User: The target is sugar 3,4-ketoisomerase QdtA cupin domain-containing protein, from Alphaproteobacteria.

Target sequence: MRTSLHLNGSVGRYRYAALADPRGDLTSFEFSTLPFVPVRAFLVAGAPDAVRGGHAHVRGQQLLVRVSGEITVEARLDGEAVSLMLDALDNAVLIKAPVWARQTYHGVGARLLVFSDTPFDPQAYAD

Starting minibinder: SAEAEFAAIHAEVAGVTGKSGQETLKRLARIIDESKLDTVDKQTLSFLLLYKARRYGIKVDENDKDLKRVLKLAEDARNGVTVPANASSNQ

Predicted starting complex, target first:
């Protein structure tokens, strides 16, 4: 469920609530509830206090989902910026190209699940 | 550059441990506030500083001028306040 929009709609916060019971938490990512149809996903296990990103994608969308820990996402577009904290409640942010984004994985054990509507392209990392 | 300044201050804040005390927090808070980084960089570093204080049980003096500023920056990041971006932060 989208909870807010930023940077003229190029950045959106989302909430994917966990279902909790004595066995633990189940967080479901029903593809019909995602802001786009994903073609791949990847998991980032942040090294202690890691900083990743610091660039803009040329096309496509990513949904960045906090799995564990505390993660700050910085986003910049057209002379404006926002910093968004991902936590257990507000656990996701949509980033549309060409938003510049950077993620900070605070402390130890922070993990980010990323859904993308763009296939892996080895040339993208050569930019 | 802004990227280099961010990395340097980030390394200092990430280096906070259980051996650090309130004076270390105040010093780092002042460094963040007095830096030439833009607001979103300061917000990220402020959140990390408070995270480290919480993780290591270091009391945050909420009456200290620099720590009050850090607390406000972290709260604004939590609320997603849009701010102007500096040209030097465009990397």
């Amino acid at each position: 469920m989208r909870t807010s929009l930023h940077l003229n709609g190029s950045v959106g916060r989302y909430r994917y609530a966990a279902l909790a019971d004595p066995r633990g938490d189940l967080t479901s990512f029903e593809f019909s509830t995602l802001p786009f149809v994903p073609v791949r996903a990847f998991l980032v296990a942040g090294a202690p206090d890691a900083v990743r990103g610091g660039h803009a994608h040329v096309r496509g969308q990513q949904l960045l989902v906090r799995v564990s820990g505390e993660i700050t996402v910085e986003a910049r577009l057209d002379g404006e910026a926002v910093s968004l904290m991902l936590d257990a409640l507000d656990n996701a942010v949509l980033i549309k190209a060409p938003v510049w984004a950077r993620q900070t994985y605070h402390g130890v054990g922070a993990r980010l699940l990323v859904f993308s509507d763009t296939p892996f392209d080895p040339q993208a990392y050569a930019d | 550059s802004a990227e280099a300044e961010f990395a340097a201050i980030h390394a200092e804040v990430a280096g906070v441990t259980g051996k650090s005390g309130q004076e270390t927090l105040k010093r780092l808070a002042r460094i963040i506030d007095e830096s030439k980084l833009d607001t979103v960089d300061k917000q990220t570093l402020s959140f990390l500083l408070l995270y480290k204080a919480r993780r290591y049980g270091i009391k945050v003096d909420e009456n200290d001028k620099d720590l009050k500023r850090v607390l406000k920056l972290a709260e604004d990041a939590r609320n997603g306040v849009t701010v102007p971006a500096n040209a030097s932060s465009n990397q």

Expert: All structures and binding effects discussed here come from computational prediction, not from measurement.

User: Taking the starting binder as the reference, what does F6Q/P84K do?

Expert: The calculation strongly disfavors it. In the reference, F6 on binder helix 1 rests against target V51 and R102, while the binder's loop residue P84 only grazes target G79. The mutant has no reliable placement on the target. Trading a buried ring for a polar amide may be costly, but the two mutations cannot be separated here.

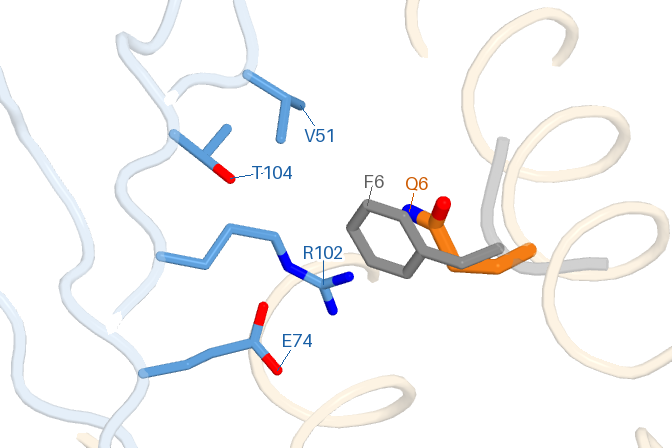
F6Q near target V51, E74, R102 and T104, with the old side chain gray, the new one orange and target residues blue. Here and below, any dashes link polar atoms that lie close in one sampled model; some don't hold up in repeat predictions, and the text doesn't count them.

User: What about V83I, in the binder's loop after helix 4?

Expert: The modelled interaction gets much weaker. V83 forms a backbone hydrogen bond with target A81 and also nestles against it. Isoleucine keeps the bond but loses the close fit, and new contacts elsewhere, including binder V40 with target E74, do not compensate. The site may have little room for an extra carbon.

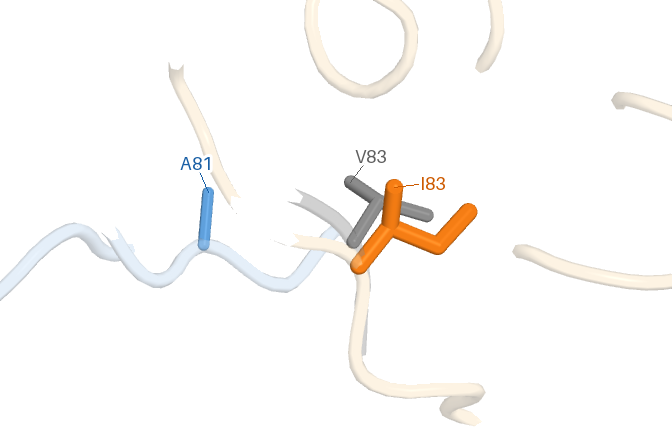
V83I beside target A81.

User: And F6I/A14L, both in helix 1?

Expert: This pair is predicted to be very harmful. F6 lies against target V51 and R102, and A14 against target D49, but the mutant cannot be placed with confidence. Both side chains stay hydrophobic, so shape may matter at either position.

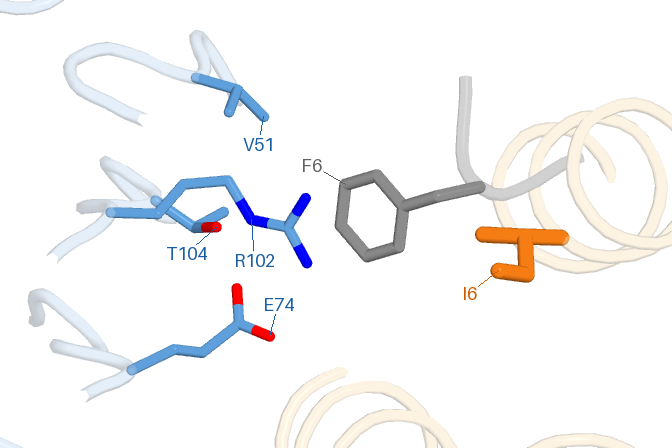
F6I with target V51, E74, R102 and T104.

User: How does F47H/Y51F in helix 3 fare?

Expert: The modelled interaction gets stronger, and this design becomes the reference. F47 touches target E70, M85 and H106, whereas the smaller H47 sits against target T72 and M85. F51 keeps the tyrosine's contacts with target E70, H106 and G107, so these need no hydroxyl. Histidine may suit the partly polar surface, though neither mutation can take the credit alone.

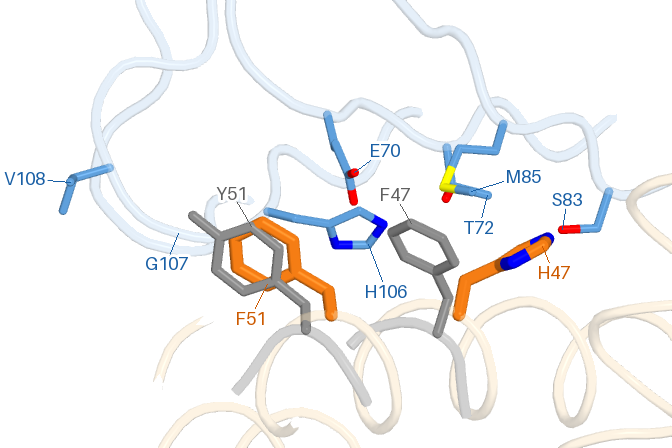
F47H/Y51F among target E70, T72, M85, H106 and G107.

User: What happens with F51L/N90R?

Expert: It is heavily disfavored by the calculation. L51 still reaches target E70 and H106 but no longer G107. Near the binder's C terminus, N90 only skims target W100, while R90 leans on target W100 and R76 and brings its positive charge near target R76 and R102. Charge repulsion, the missing ring or both could be responsible.

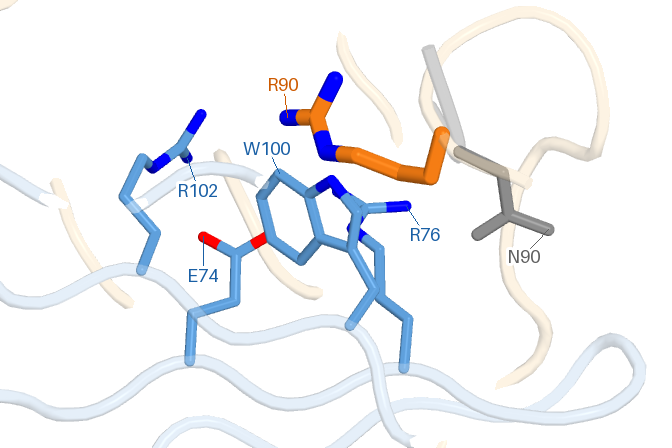
N90R near target E74, R76, W100 and R102.

User: Does F6L/V83T change anything?

Expert: Yes, predicted binding is far weaker. In the reference, F6 contacts target R102, and V83 fits against target A81 and bonds to its backbone. The mutant yields no dependable pose. Threonine has valine's shape but is more polar, which may hurt, although F6L could contribute too.

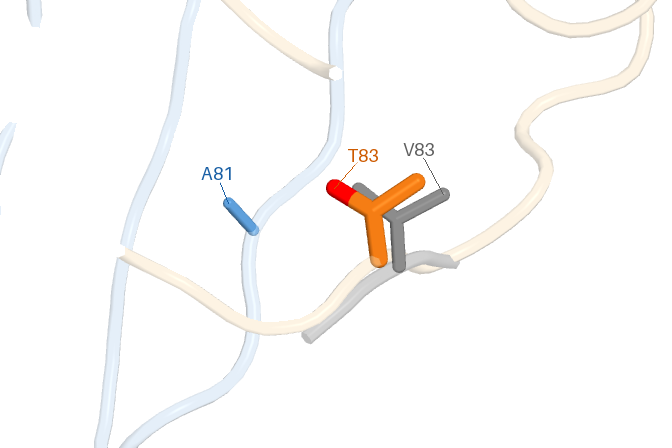
V83T next to target A81.

User: What does R55A in helix 3 do?

Expert: It is predicted to be very harmful. Neither arginine nor alanine makes a consistent target contact here. Binder H47 loses touch with target T72, but the contacts do not really explain so large an effect.

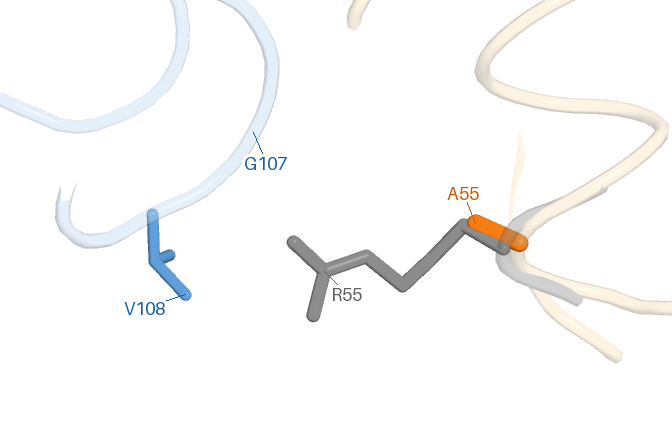
R55A with target G107 and V108.

User: And Q43N, earlier in that helix?

Expert: The modelled interaction weakens sharply. Both amides only brush target S83, so the visible changes are in the neighbors. Binder T44 loses its hydrogen bond to target S83 while gaining contact with target E74 and T104. Binder H47 leaves target T72 and hydrogen-bonds to target E70. The shorter side chain may alter how the helix sits, but the cause is uncertain.

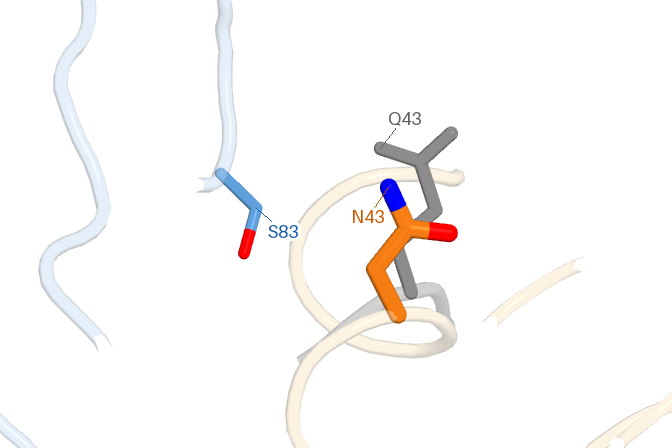
Q43N beside target S83.

User: What comes of F51Y/V83I?

Expert: The calculation disfavors it by a wide margin. Y51 touches target E70, H106 and G107 just as F51 does. I83, however, loses the backbone bond to target A81 and hardly reaches that residue, and binder D38 ends up near the similarly charged target E74. Since V83I alone is very harmful in the starting design's prediction, it is the likelier cause.

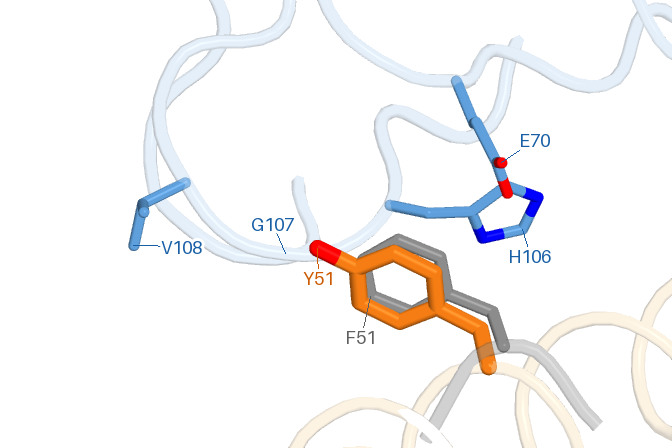
F51Y with target E70, H106, G107 and V108.

User: How about A77V in helix 4?

Expert: It is predicted to be helpful and joins the reference. Alanine touches only target S83, while valine extends along that strand to L84 and M85, plausibly burying more nonpolar surface. Binder H47 also gains a hydrogen bond to target E70. Both it and binder T44 lose contact with target T72, so those contacts appear dispensable.

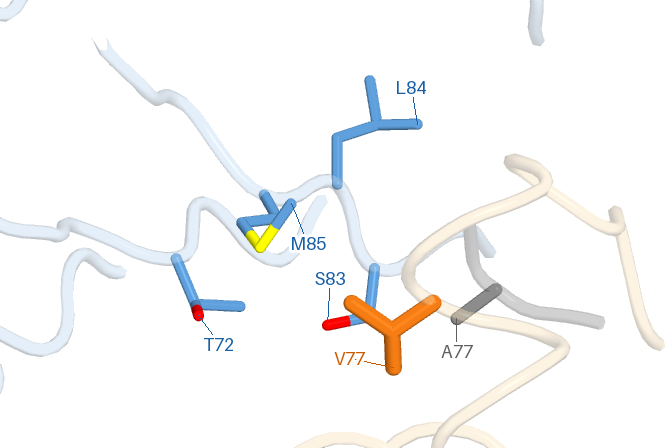
A77V near target T72, S83, L84 and M85.

User: What is the effect of L67M/P84K?

Expert: The pair is predicted to be harmless but brings no gain, so the reference stays. Position 67 in helix 4 has no lasting target contact with either residue, and K84 grazes target G79 as proline does. This tolerance points toward F6Q as the trouble in F6Q/P84K, although the reference has since changed.

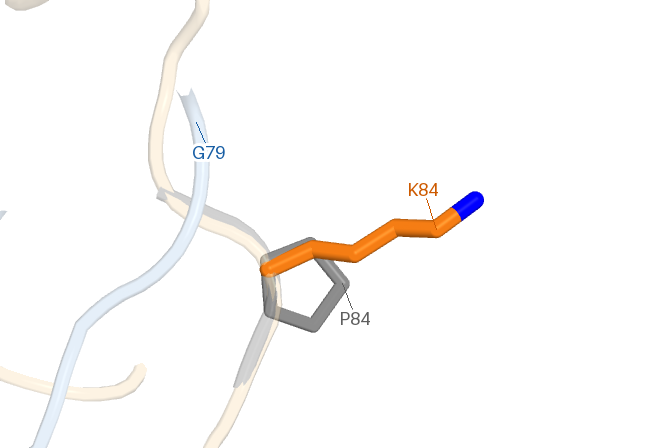
P84K beside target G79.

User: And F6L/N86S?

Expert: The modelled interaction is essentially unchanged, and the reference stands. L6 gives up the ring's contact with target V51 and only skims target R102. Binder loop position 86 stays at the fringe of target R76. Binder T44 loses a hydrogen bond to target E74, while binder H47 regains target T72. Leucine is thus tolerable at position 6 here, which casts suspicion on V83T in the earlier pair.

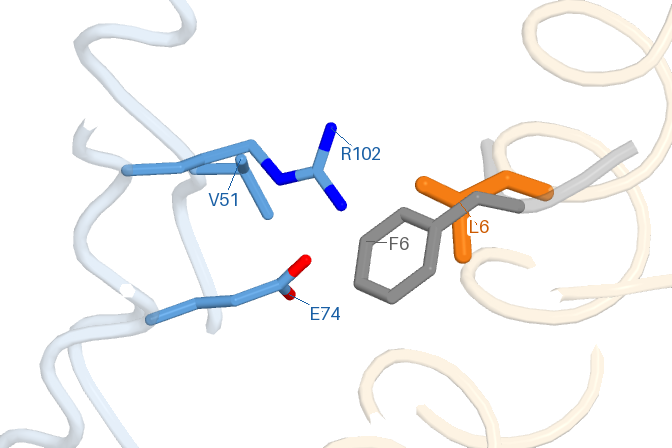
F6L with target V51, E74 and R102.

User: What does L48H/D76Y do?

Expert: The calculation favors it, making it the new reference. In helix 3, L48 simply rests against target H106. H48 keeps that contact, adds a hydrogen bond to it and reaches target D49. Position 76 in binder helix 4 only brushes target S83 before and after. A polar ring between a histidine and an aspartate is a plausible source of the gain, but D76Y may contribute.

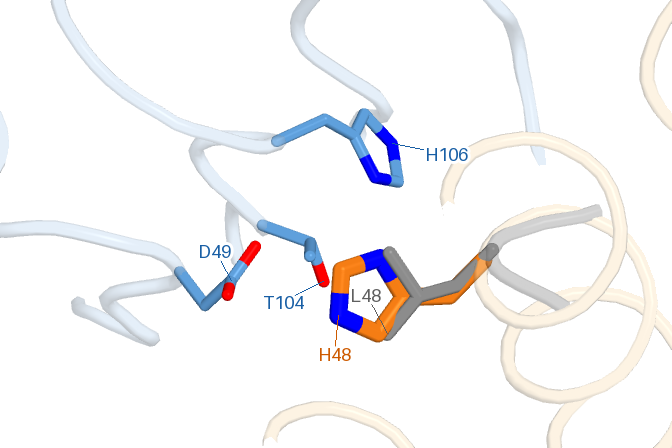
L48H near target D49, T104 and H106.

User: How does A14L/A85T compare?

Expert: The modelled interaction gets weaker. L14 touches target D49, as alanine does. In the binder's loop, T85 keeps the backbone bond to target G79 and the contacts with target E80 and A81, and adds another hydrogen bond to the G79 backbone. The contacts do not explain the decline, though a large greasy residue beside an aspartate could be a poor match.

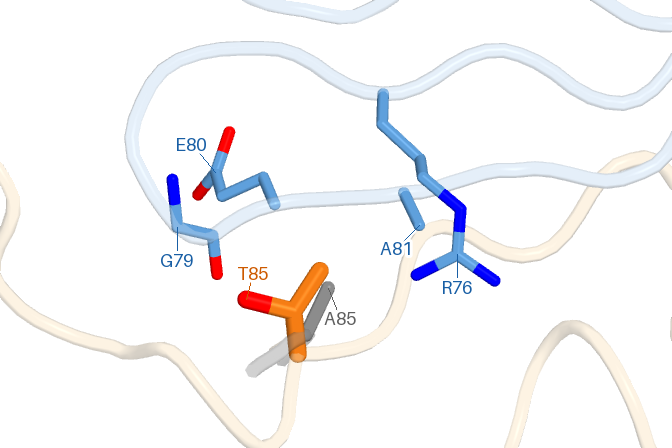
A85T with target R76, G79, E80 and A81.

User: What about F6D?

Expert: It is predicted to be harmful. Aspartate forms a salt bridge with target R102 but gives up the ring's packing against target V51 and R102. Binder E3 loses its own bridge to that arginine, and binder H10 and H48 lose their hydrogen bonds to target D49 and H106, respectively. The new charge seems to replace an existing ion pair while sacrificing nonpolar contact.

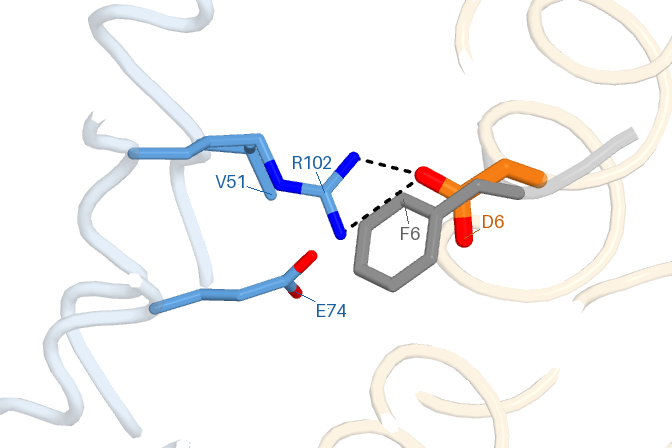
F6D near target V51, E74 and R102.

User: Does R55K make a difference?

Expert: The calculation is indifferent to it, so the reference is kept. Arginine skims target V108, and lysine skims target G107 and V108, consistent with a position at the rim of the interface.

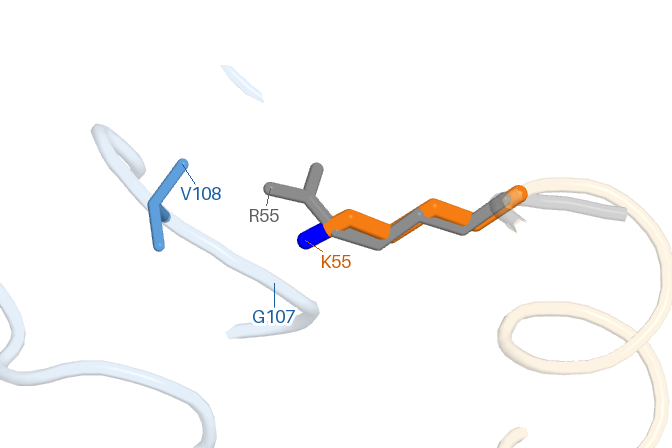
R55K with target G107 and V108.

User: And R55S?

Expert: It is predicted to be neutral and is not carried forward. Serine has no consistent target contact, and binder G80 loses its backbone hydrogen bond to target H6. This reference apparently needs neither length nor charge at position 55, so the earlier R55A result cannot be read as a general need for arginine.

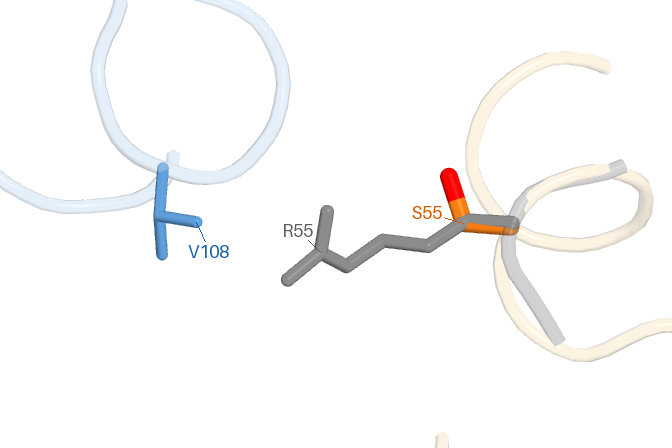
R55S near target V108.

User: What happens with F51R?

Expert: The modelled interaction becomes far weaker. F51 lies across target E70, H106 and G107, whereas the arginine variant has no trustworthy pose. Although target E70 offers an opposite charge, a flexible, charged chain probably cannot replace a flat ring on this patch.

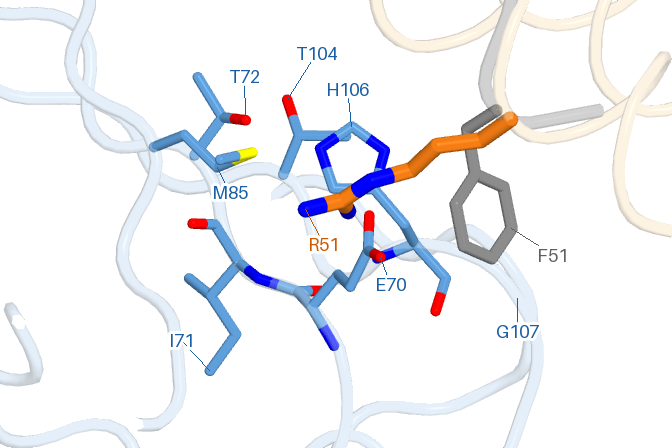
F51R laid onto the earlier design's pose, with target E70, M85, H106 and G107 among the surrounding residues.

User: What does A85S/S89N do?

Expert: Predicted binding stays about level, so the reference remains. S85 keeps the backbone bond to target G79 but loses alanine's contacts with target E80 and A81. Further along the binder's tail, S89 hydrogen-bonds to target R76, which N89 merely grazes. These side-chain contacts appear to matter little.

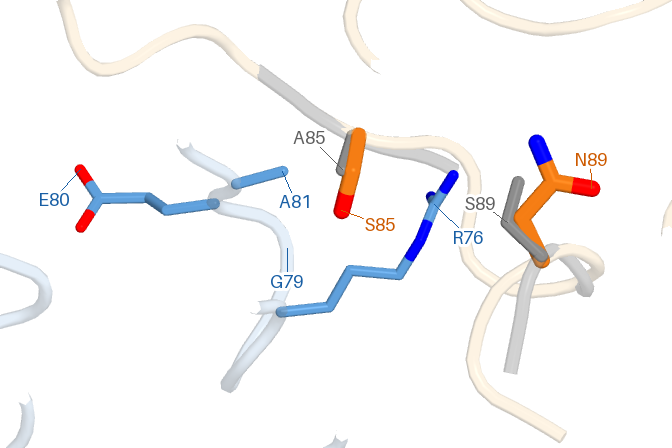
A85S/S89N with target R76, G79, E80 and A81.

User: Which design is best overall?

Expert: It is the one carrying F47H/L48H/Y51F/D76Y/A77V. Its interface is confidently modelled, and its predicted interaction is far stronger than the starting binder's.

Final sequence: SAEAEFAAIHAEVAGVTGKSGQETLKRLARIIDESKLDTVDKQTLSHHLLFKARRYGIKVDENDKDLKRVLKLAEYVRNGVTVPANASSNQ

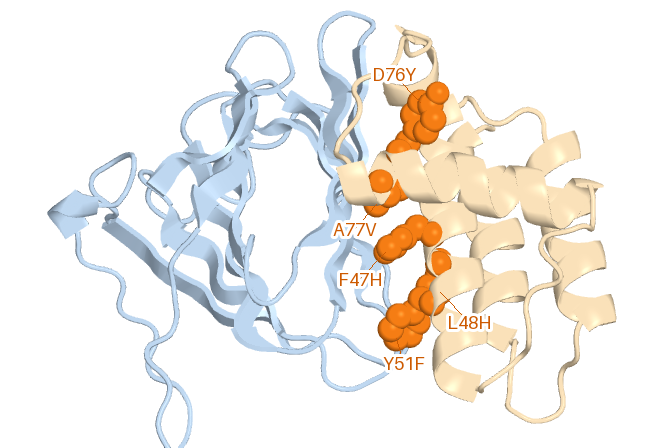
The final complex, with the target pale blue, the binder pale orange and side chains that differ from the start as orange spheres.

User: What does this target want from a binder?

Expert: The predictions favor a helix laid across the target's strands, with an aromatic ring at binder position 51 covering target E70, H106 and G107. Histidines at binder 47 and 48, against target M85 and target D49 and H106 respectively, belong to favored designs, though each arrives with another mutation. The clearest single gain is valine at binder 77, against target S83 and M85. Binder 6 does best with a hydrophobic residue by target V51 and R102, either phenylalanine or, in one setting, leucine.

The binder's loop pairs its backbone with target A81 and G79, and valine is the preferred residue at binder 83. The best model also has binder E3, D38 and D41 forming salt bridges at target R76 and R102, binder K52 pairing with target D49, and binder T44 hydrogen-bonding to target E74 and S83, though none of these binder residues is varied.

The predictions argue against aspartate at binder 6, asparagine at 43, arginine at 51 and isoleucine at 83. Less certainly, they discourage leucine at 14, threonine at 83 and added positive charge near the target's arginines. Binder 67, 84, 86 and 89 look tolerant, while 55 seems to depend on its context. An added hydrogen bond or salt bridge does not by itself make predicted binding stronger.